Binder design against a histone deacetylase: sixteen-position reasoning is not assumed, only chemistryTarget: histone deacetylase (the sequence may be one domain of it): MSNIGEVDGQQRRFPLWYHPLYTEGIHPEARFPRDRYELLRLRLIDSDVFETMTFRTPDALKKNLLLLAHGSDYVHRFLAGELTVKEEKRIGLTPWTPDMIQRTLRLTGGAVEATEYAVMNGGISGNMAGGTHHAHRDFGSGYCVFNDLAISALYAVHRLNVERVAVLDLDVHQGDGTATILSDESRVCTISVHCETNFPFRKSTSDHDLPVAAQGGDVAYLEKVQEALDICMDFEPALVLFQAGVDGLEADALGKLSVSRAGMQERNRLVFEAAHTRQIPVVIFMGGGYAKPIEATLEAFVDLFTAAAKWNQTYPSGSP
Starting binder, a minibinder of 63 residues: GDSSRRLIRQAEEIIQRYYDDEIDAFELDQELQELAEDSGDADEDDVEAIKDLLDEVYQELLD

A model of the two together, with the target as the first chain:
């Protein structure tokens, strides 16, 4: 027994990145459910695991890190406020506010900071937004300006020298932008479990695509989740980027799957158990959720982050 | 044929609702997919043609 601190009285804290602009940067009249970020934060503060969490405020991401994943013309035009009306409409989140640029930089900043933290410290980290998997190298779509999963994966392999990264995308929508940006990076494995008839109509090709038929419930979904985890762990990743969208819930307004709240909790348990067993750091990207009323979405996100906080405590202190 | 032309006209009507701001881009994509996949009339060429119409909406990256 070489570890003198055999009595572990110190809890590992679960770091979460949050910025008020996640909500405030989207116009109050936008169709997008912007308040879900603020409401989630308030519920986590009120939760029985709050004392195991540390909320962090992200810095705005520097342009050179955006350029890891995105074309310079697109990046420069966005930062200059020069995207066309058609490009803004393709992205959505309209009407745009003056704060859209800074919101986007803080959101991607949170993703990269959560990723760096998990690589350096082990355990689980999260950004309380993001999962912007519909953004492509040279354009945004599907409520996504820049692809925070692609940026984070490329940051990890190129700047942090992580040997292998898995992007485990369990949002109901295919991670099409992630797939196209990362298609030539052999150190990153892209895995997408999605409803075959949900957005996008024109699918991309991930390293592994695992479609679920519309109206698929817990059994059909969890079978594909387990298959995705087997593929993920066979890759032997040193880091998992978990896109944890809850828009597969039956109550969701956009998703066409019929996953129960309990099914979504079991999804989360399977992911965290597989990573914990192998001592692999996990970064949570919040992803989609569009229930009307939003309550079912919030409950599932609270379940997700609560489970993450508890699983994070089971990683060794001071790891690696 | 006549069924293919009918599907294309229906797709163009959905696209017009997008241009009129009655639906957003996410809804546009989903309605075109439902037209192509649920109609019973669309063959693989029809589905690809509707996807091509959607791509054209986005490829018009003009001022």
């Amino acid at each position: 027994m070489s570890n003198i601190g055999e009595v572990d009285g110190q809890q590992r804290r679960f770091p979460l990145w949050y910025h008020p602009l996640y909500t405030e940067g989207i116009h109050p009249e936008a169709r997008f459910p912007r308040d879900r970020y603020e409401l989630l934060r308030l519920r986590l503060i009120d939760s029985d695991v709050f004392e195991t969490m540390t909320f962090r405020t992200p810095d705005a991401l520097k342009k050179n890190l955006l350029l890891l994943a995105h074309g310079s013309d697109y990046v420069h035009r966005f930062l200059a406020g020069e995207l066309t009306v058609k490009e803004e409409k393709r992205i959505g989140l309209t009407p745009w506010t003056p704060d859209m640029i800074q919101r986007t930089l803080r959101l991607t900043g949170g993703a990269v900071e959560a990723t760096e933290y998990a690589v350096m410290n082990g355990g689980i980290s999260g950004n309380m937004a993001g999962g912007t998997h519909h953004a492509h190298r040279d354009f945004g779509s599907g409520y996504c300006v820049f692809n925070d999963l692609a940026i984070s994966a490329l940051y990890a392999v190129h700047r942090l020298n992580v040997e292998r990264v898995a992007v485990l995308d369990l949002d109901v929508h295919q991670g099409d932008g992630t797939a196209t940006i990362l298609s030539d990076e052999s150190r990153v494995c892209t895995i997408s479990v999605h409803c075959e008839t949900n957005f996008p109509f024109r699918k991309s090709t991930s390293d592994h695509d695992l479609p679920v038929a519309a109206q698929g419930g817990d059994v059909a979904y969890l079978e594909k989740v387990q298959e995705a985890l087997d593929i993920c762990m066979d890759f032997e990743p040193a880091l998992v980027l978990f896109q944890a969208g809850v828009d597969g819930l039956e109550a969701d307004a956009l998703g066409k799957l019929s996953v129960s709240r309990a099914g979504m909790q079991e999804r989360n348990r399977l992911v965290f158990e597989a990573a914990h067993t192998r001592q692999i750091p996990v970064v949570i990207f919040m992803g989609g959720g569009y229930a009307k009323p939003i309550e079912a979405t919030l409950e599932a996100f609270v379940d997700l982050f609560t489970a993450a906080a508890k699983w994070n405590q089971t990683y060794p202190s001071g790891s690696p | 044929g006549d069924s293919s032309r009918r599907l294309i006209r229906q797709a163009e009507e959905i696209i017009q609702r997008y241009y009129d701001d009655e639906i957003d881009a996410f809804e546009l994509d989903q309605e075109l997919q439902e037209l192509a996949e649920d109609s019973g009339d669309a063959d693989e060429d029809d589905v690809e043609a509707i996807k091509d119409l959607l791509d054209e909406v986005y490829q018009e990256l003009l001022d």

Every structure and outcome here is computed: a structure prediction model's interface score, not a laboratory measurement, settles each result.

1. The best design so far is, at this point, the starting binder. What happens with Q33S + E60D + L62Q? On helix 2, Q33 hydrogen-bonds to the backbone of the target's T197 and packs on T197 and F201. On helix 3, E60 makes a hydrogen bond to the target's K86 through its own backbone, and L62 has no steady contact.
Result: Predicted binding is essentially unchanged, so the starting binder stays the best design so far. S33 keeps the bond to T197's backbone and the packing on F201, D60 keeps its backbone bond, and Q62 still touches nothing steadily. Binder Q30 gains a hydrogen bond to the target's N198. Serine is small but polar, which probably lets it keep the main contacts.

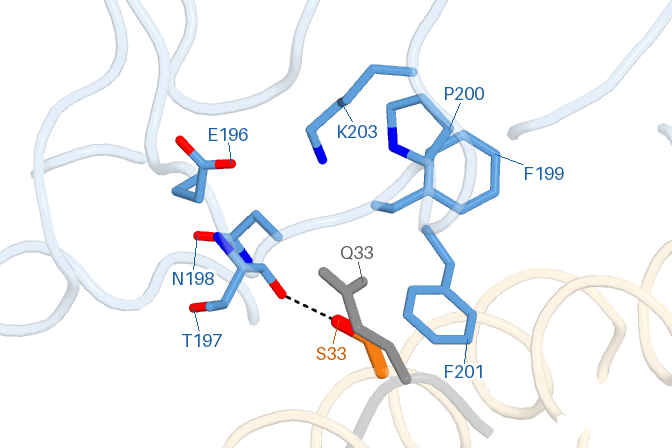
Close-up of Q33S, with the old side chain gray, the new one orange and target residues, including T197, N198 and F201, blue. Here and below, any dashes link polar atoms that lie close in one sampled model; only those that persist from model to model count as bonds in the text.

2. How does E37S + D55N + L61E compare with the best design so far? E37, on helix 2, lightly touches the target's T197 and F201. On helix 3, D55 forms a salt bridge with the target's R202, and L61 makes slight contact with T84 and E87.
Result: The calculation sees no real difference, and the best design so far is kept. S37 loses its light contacts, N55 only brushes R202, and E61 now grazes the target's K86. Asparagine has no charge to pair with R202, yet losing that salt bridge carries no visible penalty in this combination.

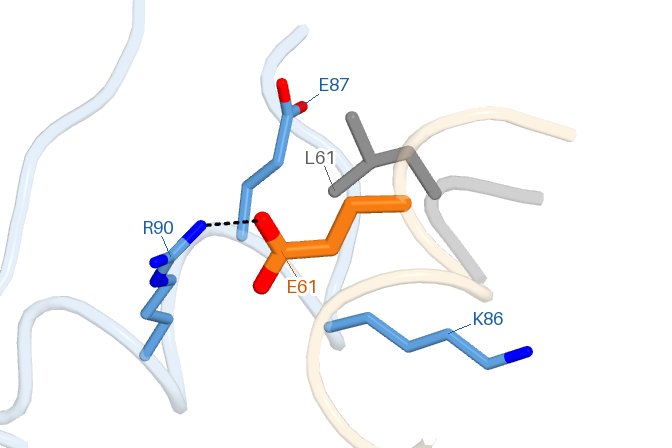
Close-up of L61E near the target's K86, E87 and R90.

3. What does E34D + E37Y + L62Q do? On helix 2, E34 packs on the target's K256 and forms a salt bridge with it, while E37 lightly touches T197 and F201. L62, near the end of helix 3, has no steady contact.
Result: The candidate is predicted to bind better and becomes the best design so far. D34 keeps the salt bridge with K256, Y37 packs on T197 and F201, and Q62 remains without steady contact. Q30 gains a hydrogen bond to N198, while Q33 loses its bond to T197's backbone. The aromatic ring at 37 is the likeliest contributor, since it adds packing against an aromatic target residue, but the three substitutions are not separated.

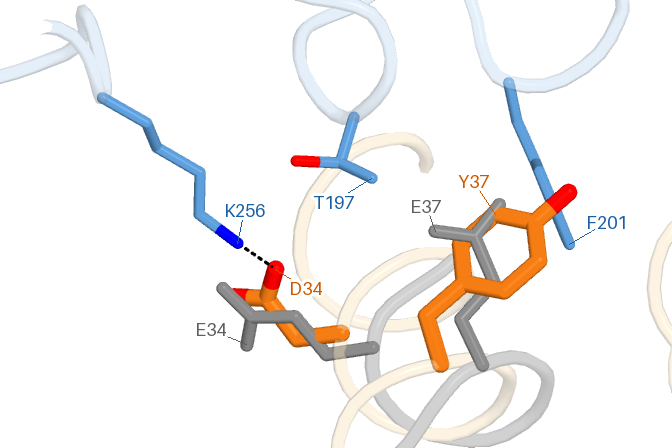
Close-up of E37Y and E34D with the target's T197, F201 and K256.

4. Does E27A + Q33N change the prediction? Both positions are on helix 2. E27 forms a salt bridge with the target's R31; Q33 now hydrogen-bonds to the backbone of N198 and packs on T197, N198 and F201.
Result: Predicted binding stays about level, and the best design so far is retained. A27 has no steady contact. N33 hydrogen-bonds to the backbones of T197 and N198 and packs on T197 and F201. Asparagine is also a polar amide, which may explain why position 33 tolerates it.

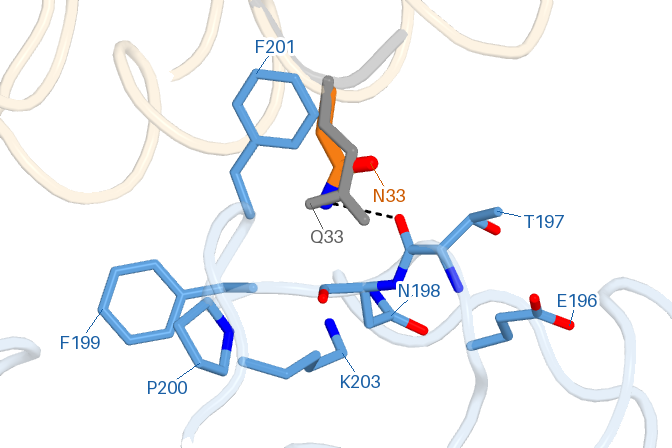
Close-up of Q33N with target residues including T197, N198 and F201.

5. What follows from D29H + Q30N, two neighbors on helix 2? D29 packs on the target's F199, P200 and F201 and hydrogen-bonds to F201's backbone. Q30 hydrogen-bonds to the backbones of T197 and F199 and to N198, and packs on N198.
Result: The candidate is strongly disfavored by the calculation, and the best design so far stands. H29 keeps all of D29's listed contacts, but N30 makes only faint ones. Q33 regains a bond to T197's backbone, while A25 loses its packing on the target's R90. Asparagine's shorter side chain may explain the lost bonds at 30; the contacts do not show what H29 costs.

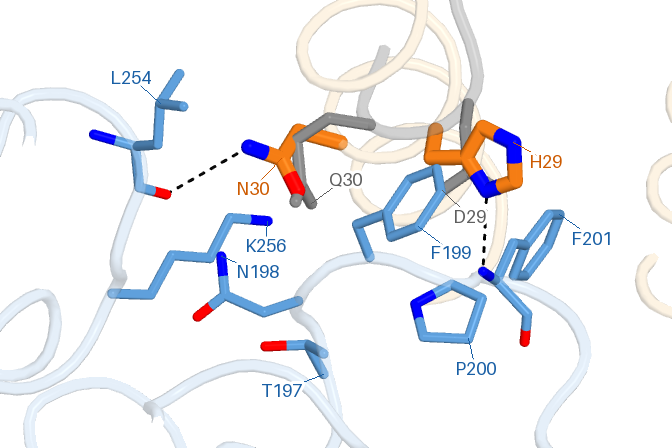
Close-up of D29H and Q30N with target residues including T197, N198, F199 and F201.

6. How does Y18F + Q33S fare? Y18, on helix 1, packs on the target's K89 and hydrogen-bonds to it through its own backbone. Q33, on helix 2, hydrogen-bonds to N198's backbone and packs on T197, N198 and F201.
Result: The candidate is favored by the calculation and becomes the best design so far. F18 still packs on K89 without the listed backbone bond. S33 hydrogen-bonds to T197's backbone and packs on F201. Q33S also appeared in the first candidate, which brought no gain, so Y18F may matter here; the background has changed too, however, and the contacts do not settle it.

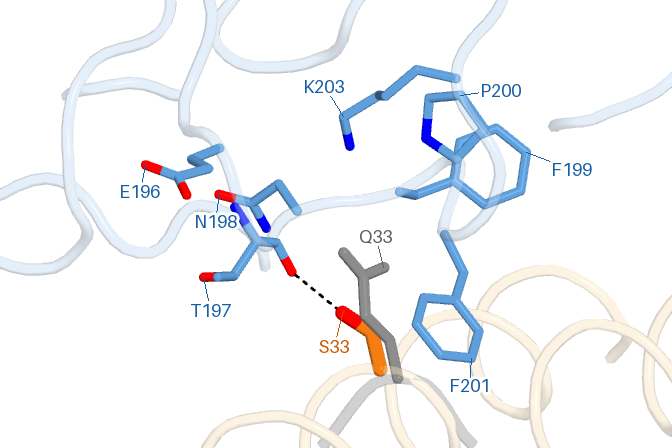
Close-up of Q33S with target residues including T197, N198 and F201.

7. What is the effect of Y37N + K51V + L54V? Y37, on helix 2, packs on the target's T197 and F201. On helix 3, K51 packs on F201 and R202, and L54 packs on F201.
Result: Predicted binding is reduced, so the best design so far remains. N37 keeps T197 but loses F201, while V51 and V54 keep their listed partners. Binder L32 also loses its packing on F201. A plausible reason is the weaker nonpolar contact around F201, though no single substitution can be blamed.

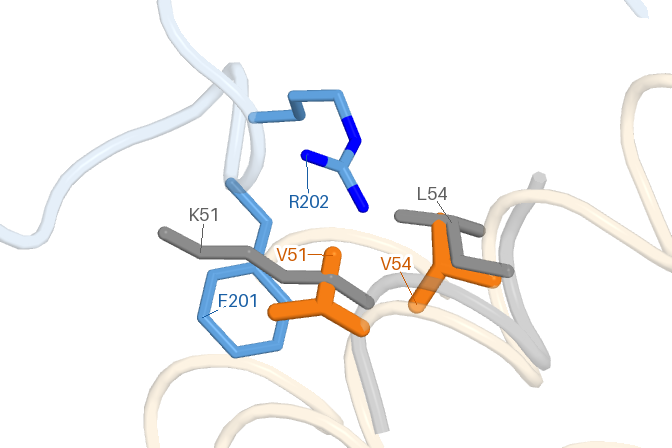
Close-up of K51V and L54V with the target's F201 and R202.

8. And D41E + I50M + E60D? D41, in a loop, has no steady contact. On helix 3, I50 packs on the target's F201, and E60 lightly touches K86.
Result: The prediction hardly moves, and the best design so far is unchanged. E41 remains without contact, M50 still packs on F201, and D60 forms a salt bridge with K86. Methionine is nonpolar like isoleucine, which fits the retained packing; the new salt bridge brings no visible gain.

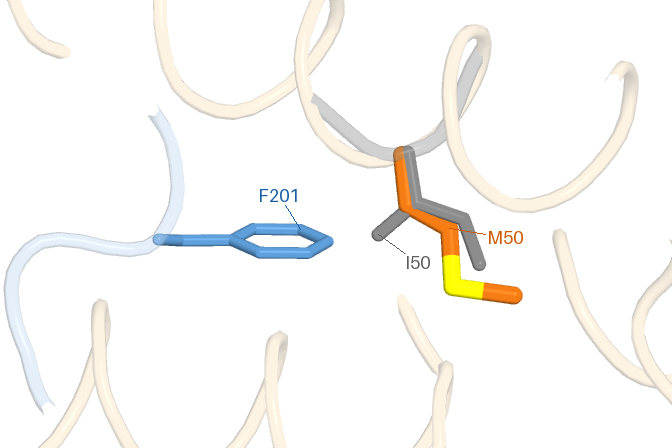
Close-up of I50M with the target's F201.

9. What does Q16E + Q30N + Q62F do? Q16, on helix 1, has no steady contact. Q30, on helix 2, hydrogen-bonds to N198 and to the backbones of T197 and F199, and packs on N198. Q62, on helix 3, lightly touches the target's E87, R90 and F139.
Result: The candidate is predicted to bind worse and is not carried forward. E16 touches nothing steadily, and F62 gains packing on F139, but N30 again has only faint contacts. Binder D38 also loses its salt bridge with K256. The shorter side chain at 30 is a likely part of the cost.

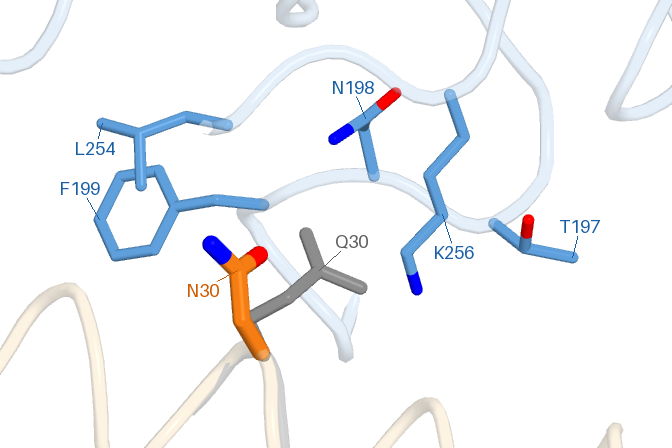
Close-up of Q30N with target residues including T197, N198 and F199.

10. How does E27A + E31N compare? Both are on helix 2: E27 forms a salt bridge with the target's R31, and E31 has no steady contact.
Result: Predicted binding is practically the same, and the best design so far stays. Neither A27 nor N31 has a steady contact. As in the earlier candidate with E27A, losing this opposite-charge pair shows no clear cost.

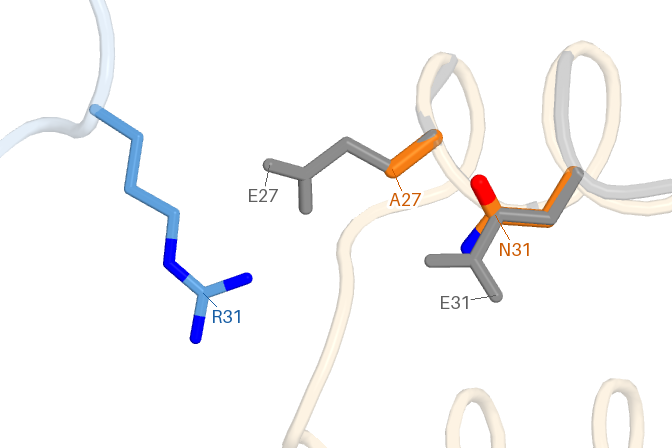
Close-up of E27A and E31N with the target's R31.

11. What happens with D21I + E22R + Q62L? In the loop after helix 1, D21 forms a salt bridge with the target's K89 and E22 lightly touches R31. Q62, on helix 3, grazes E87, R90 and F139.
Result: The calculation rates the two about equal, so the best design so far holds. I21 only grazes R31 and K89, R22 hydrogen-bonds to R31 through its own backbone, and L62 packs on F139. The new contacts may offset the lost charge pairing, but the combination cannot show this.

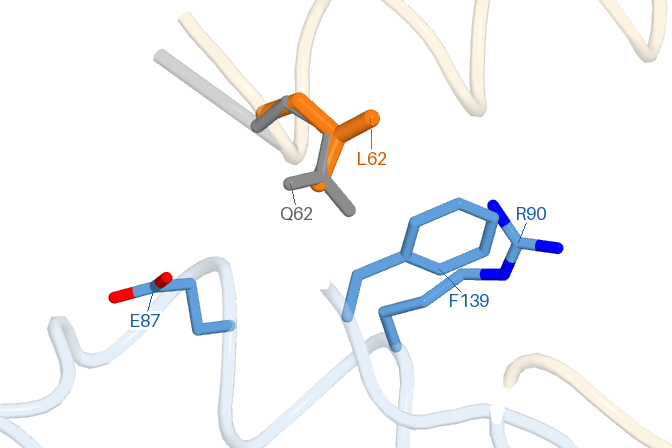
Close-up of Q62L with the target's E87, R90 and F139.

12. What does D21E + D29F + I50L do? D21, in the loop, forms a salt bridge with the target's K89. D29, on helix 2, packs on F199, P200 and F201 and hydrogen-bonds to F201's backbone. I50, on helix 3, packs on F201.
Result: Predicted binding is greatly reduced, and the best design so far is kept. E21 retains its salt bridge. F29 packs on N198, F199 and F201 but loses the hydrogen bond, and L50 loses F201. Elsewhere, E27 gains packing on R31, Q30 loses its bond to T197's backbone and its packing on N198, and V47 loses F201. Phenylalanine cannot replace aspartate's polar side-chain bond, a probable part of the loss.

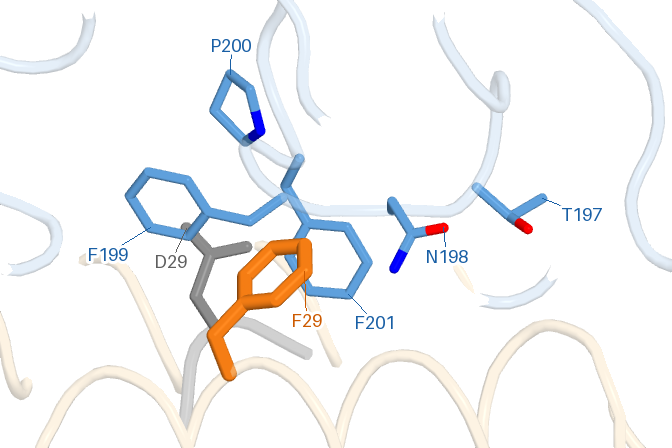
Close-up of D29F with target residues including N198, F199, P200 and F201.

13. How does L54F + Y58F score, with both positions on helix 3? L54 packs on the target's F201, and Y58 packs on R90.
Result: The candidate is predicted to bind far worse, and the best design so far remains. F54 packs on F201 and R202, and F58 keeps R90. However, V47 loses F201, and binder K51 now lies near R202, which has the same charge. The larger ring at 54 may disturb its neighbors, but Y58F could also contribute.

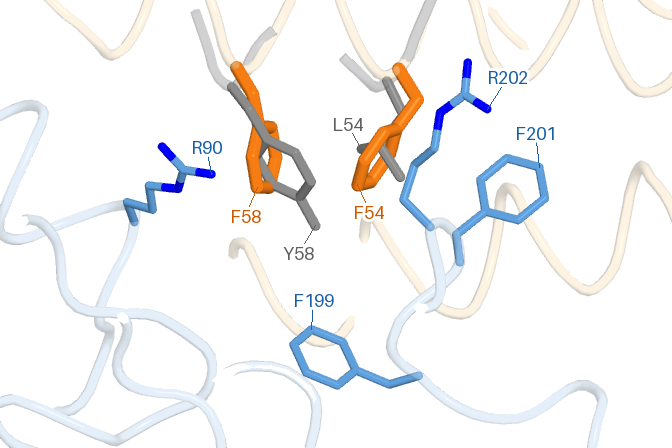
Close-up of L54F and Y58F with target residues including R90, F201 and R202.

14. What about A25N + A36H + D55E? On helix 2, A25 packs on the target's R90 and A36 on F201. On helix 3, D55 packs on R202 and forms a salt bridge with it.
Result: The calculation disfavors this candidate heavily, leaving the best design so far in place. N25 and H36 keep their listed packing, but E55 only brushes R202. Y37 and V47 lose F201, and D38 loses its salt bridge with K256. Larger, polar side chains in place of two alanines may disturb the packing, though the cause is not isolated.

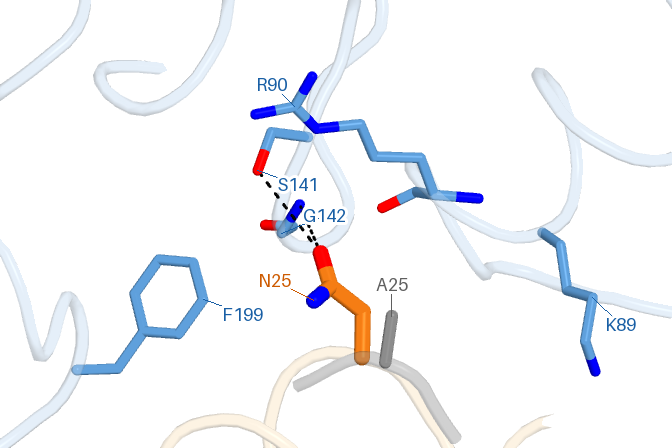
Close-up of A25N with target residues including K89, R90 and F199.

15. Does G1S + I50M alter the prediction? G1, at the start of the chain, has no steady contact; I50, on helix 3, packs on the target's F201.
Result: There is no meaningful change, and the best design so far is retained. S1 still has no steady contact, and M50 packs on F201, again consistent with one nonpolar side chain standing in for another.

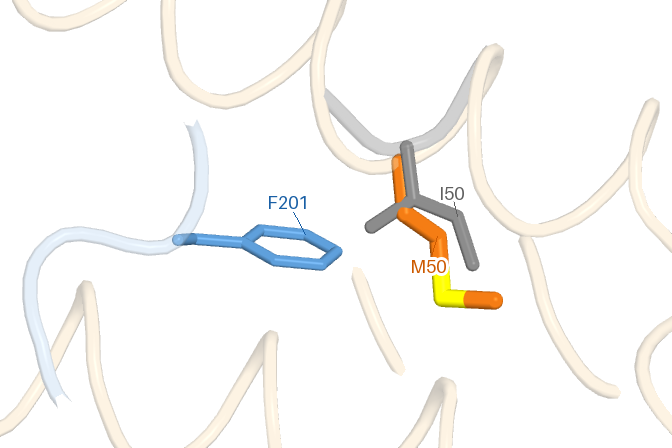
Close-up of I50M with the target's F201.

16. What is the outcome of D29M + D63Y? D29, on helix 2, packs on the target's F199, P200 and F201 and hydrogen-bonds to F201's backbone. D63, at the end of the chain, lightly touches K86.
Result: The candidate is predicted to bind much worse and is not carried forward. M29 keeps the packing but loses the hydrogen bond, and Y63 only grazes T84 and E87. Q30 loses its bonds to the backbones of T197 and F199 and its packing on N198, despite new contacts from E27 to R31 and S33 to K256. Methionine's nonpolar side chain cannot supply aspartate's lost bond, a likely part of the cost.

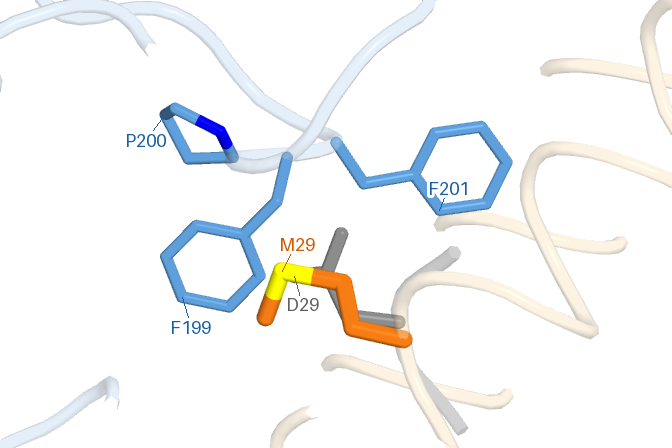
Close-up of D29M with the target's F199, P200 and F201.

The overall best is the design from the sixth comparison, carrying Y18F, Q33S, E34D, E37Y and L62Q. It is predicted to bind far better than the starting binder.

Final binder: GDSSRRLIRQAEEIIQRFYDDEIDAFELDQELSDLAYDSGDADEDDVEAIKDLLDEVYQELQD

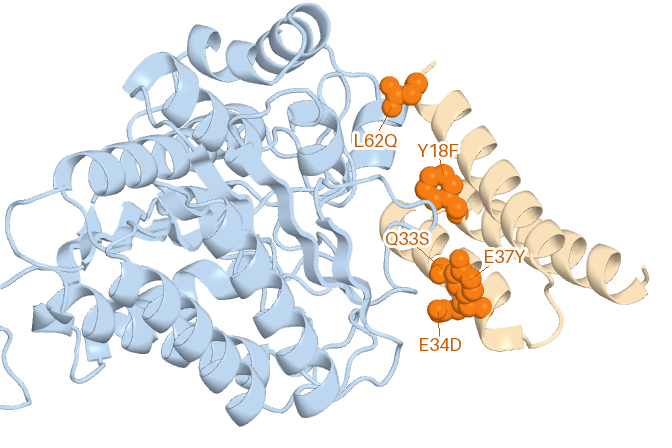
The whole final complex, with the target pale blue, the binder pale orange and the side chains that differ from the start shown as orange spheres.

What this target wants from a binder, according to the predictions, is a nonpolar surface around its F201, edged with polar and acidic groups. L32, A36, Y37, V47, I50 and L54 pack there. Methionine is tolerated at 50, while candidates containing L54V or L54F lose ground, always alongside other changes. An aromatic residue at 37 is favored, though its benefit is not isolated.

Positions 29 and 30 deserve the most caution. Aspartate at 29 is favored: every candidate replacing it, with histidine, phenylalanine or methionine, fares far worse, though always with another substitution. Glutamine at 30 reaches the T197 to F199 stretch, and both candidates shortening it to asparagine do worse. Position 33 accepts small or medium polar side chains.

The target's basic residues suit acidic partners: D21 for K89, D34 and D38 for K256, and E48, D52 and D55 for R202. Not every such pair appears essential, since E27A twice leaves the prediction level and D55N does so once. F26 packs in the final model on G142, Y143, H173, F199 and L254, but it was never varied, so its importance is untested. The predictions favor keeping the F201 packing and the 29 and 30 contacts intact, and avoiding swaps that disturb them for a new contact at the edge.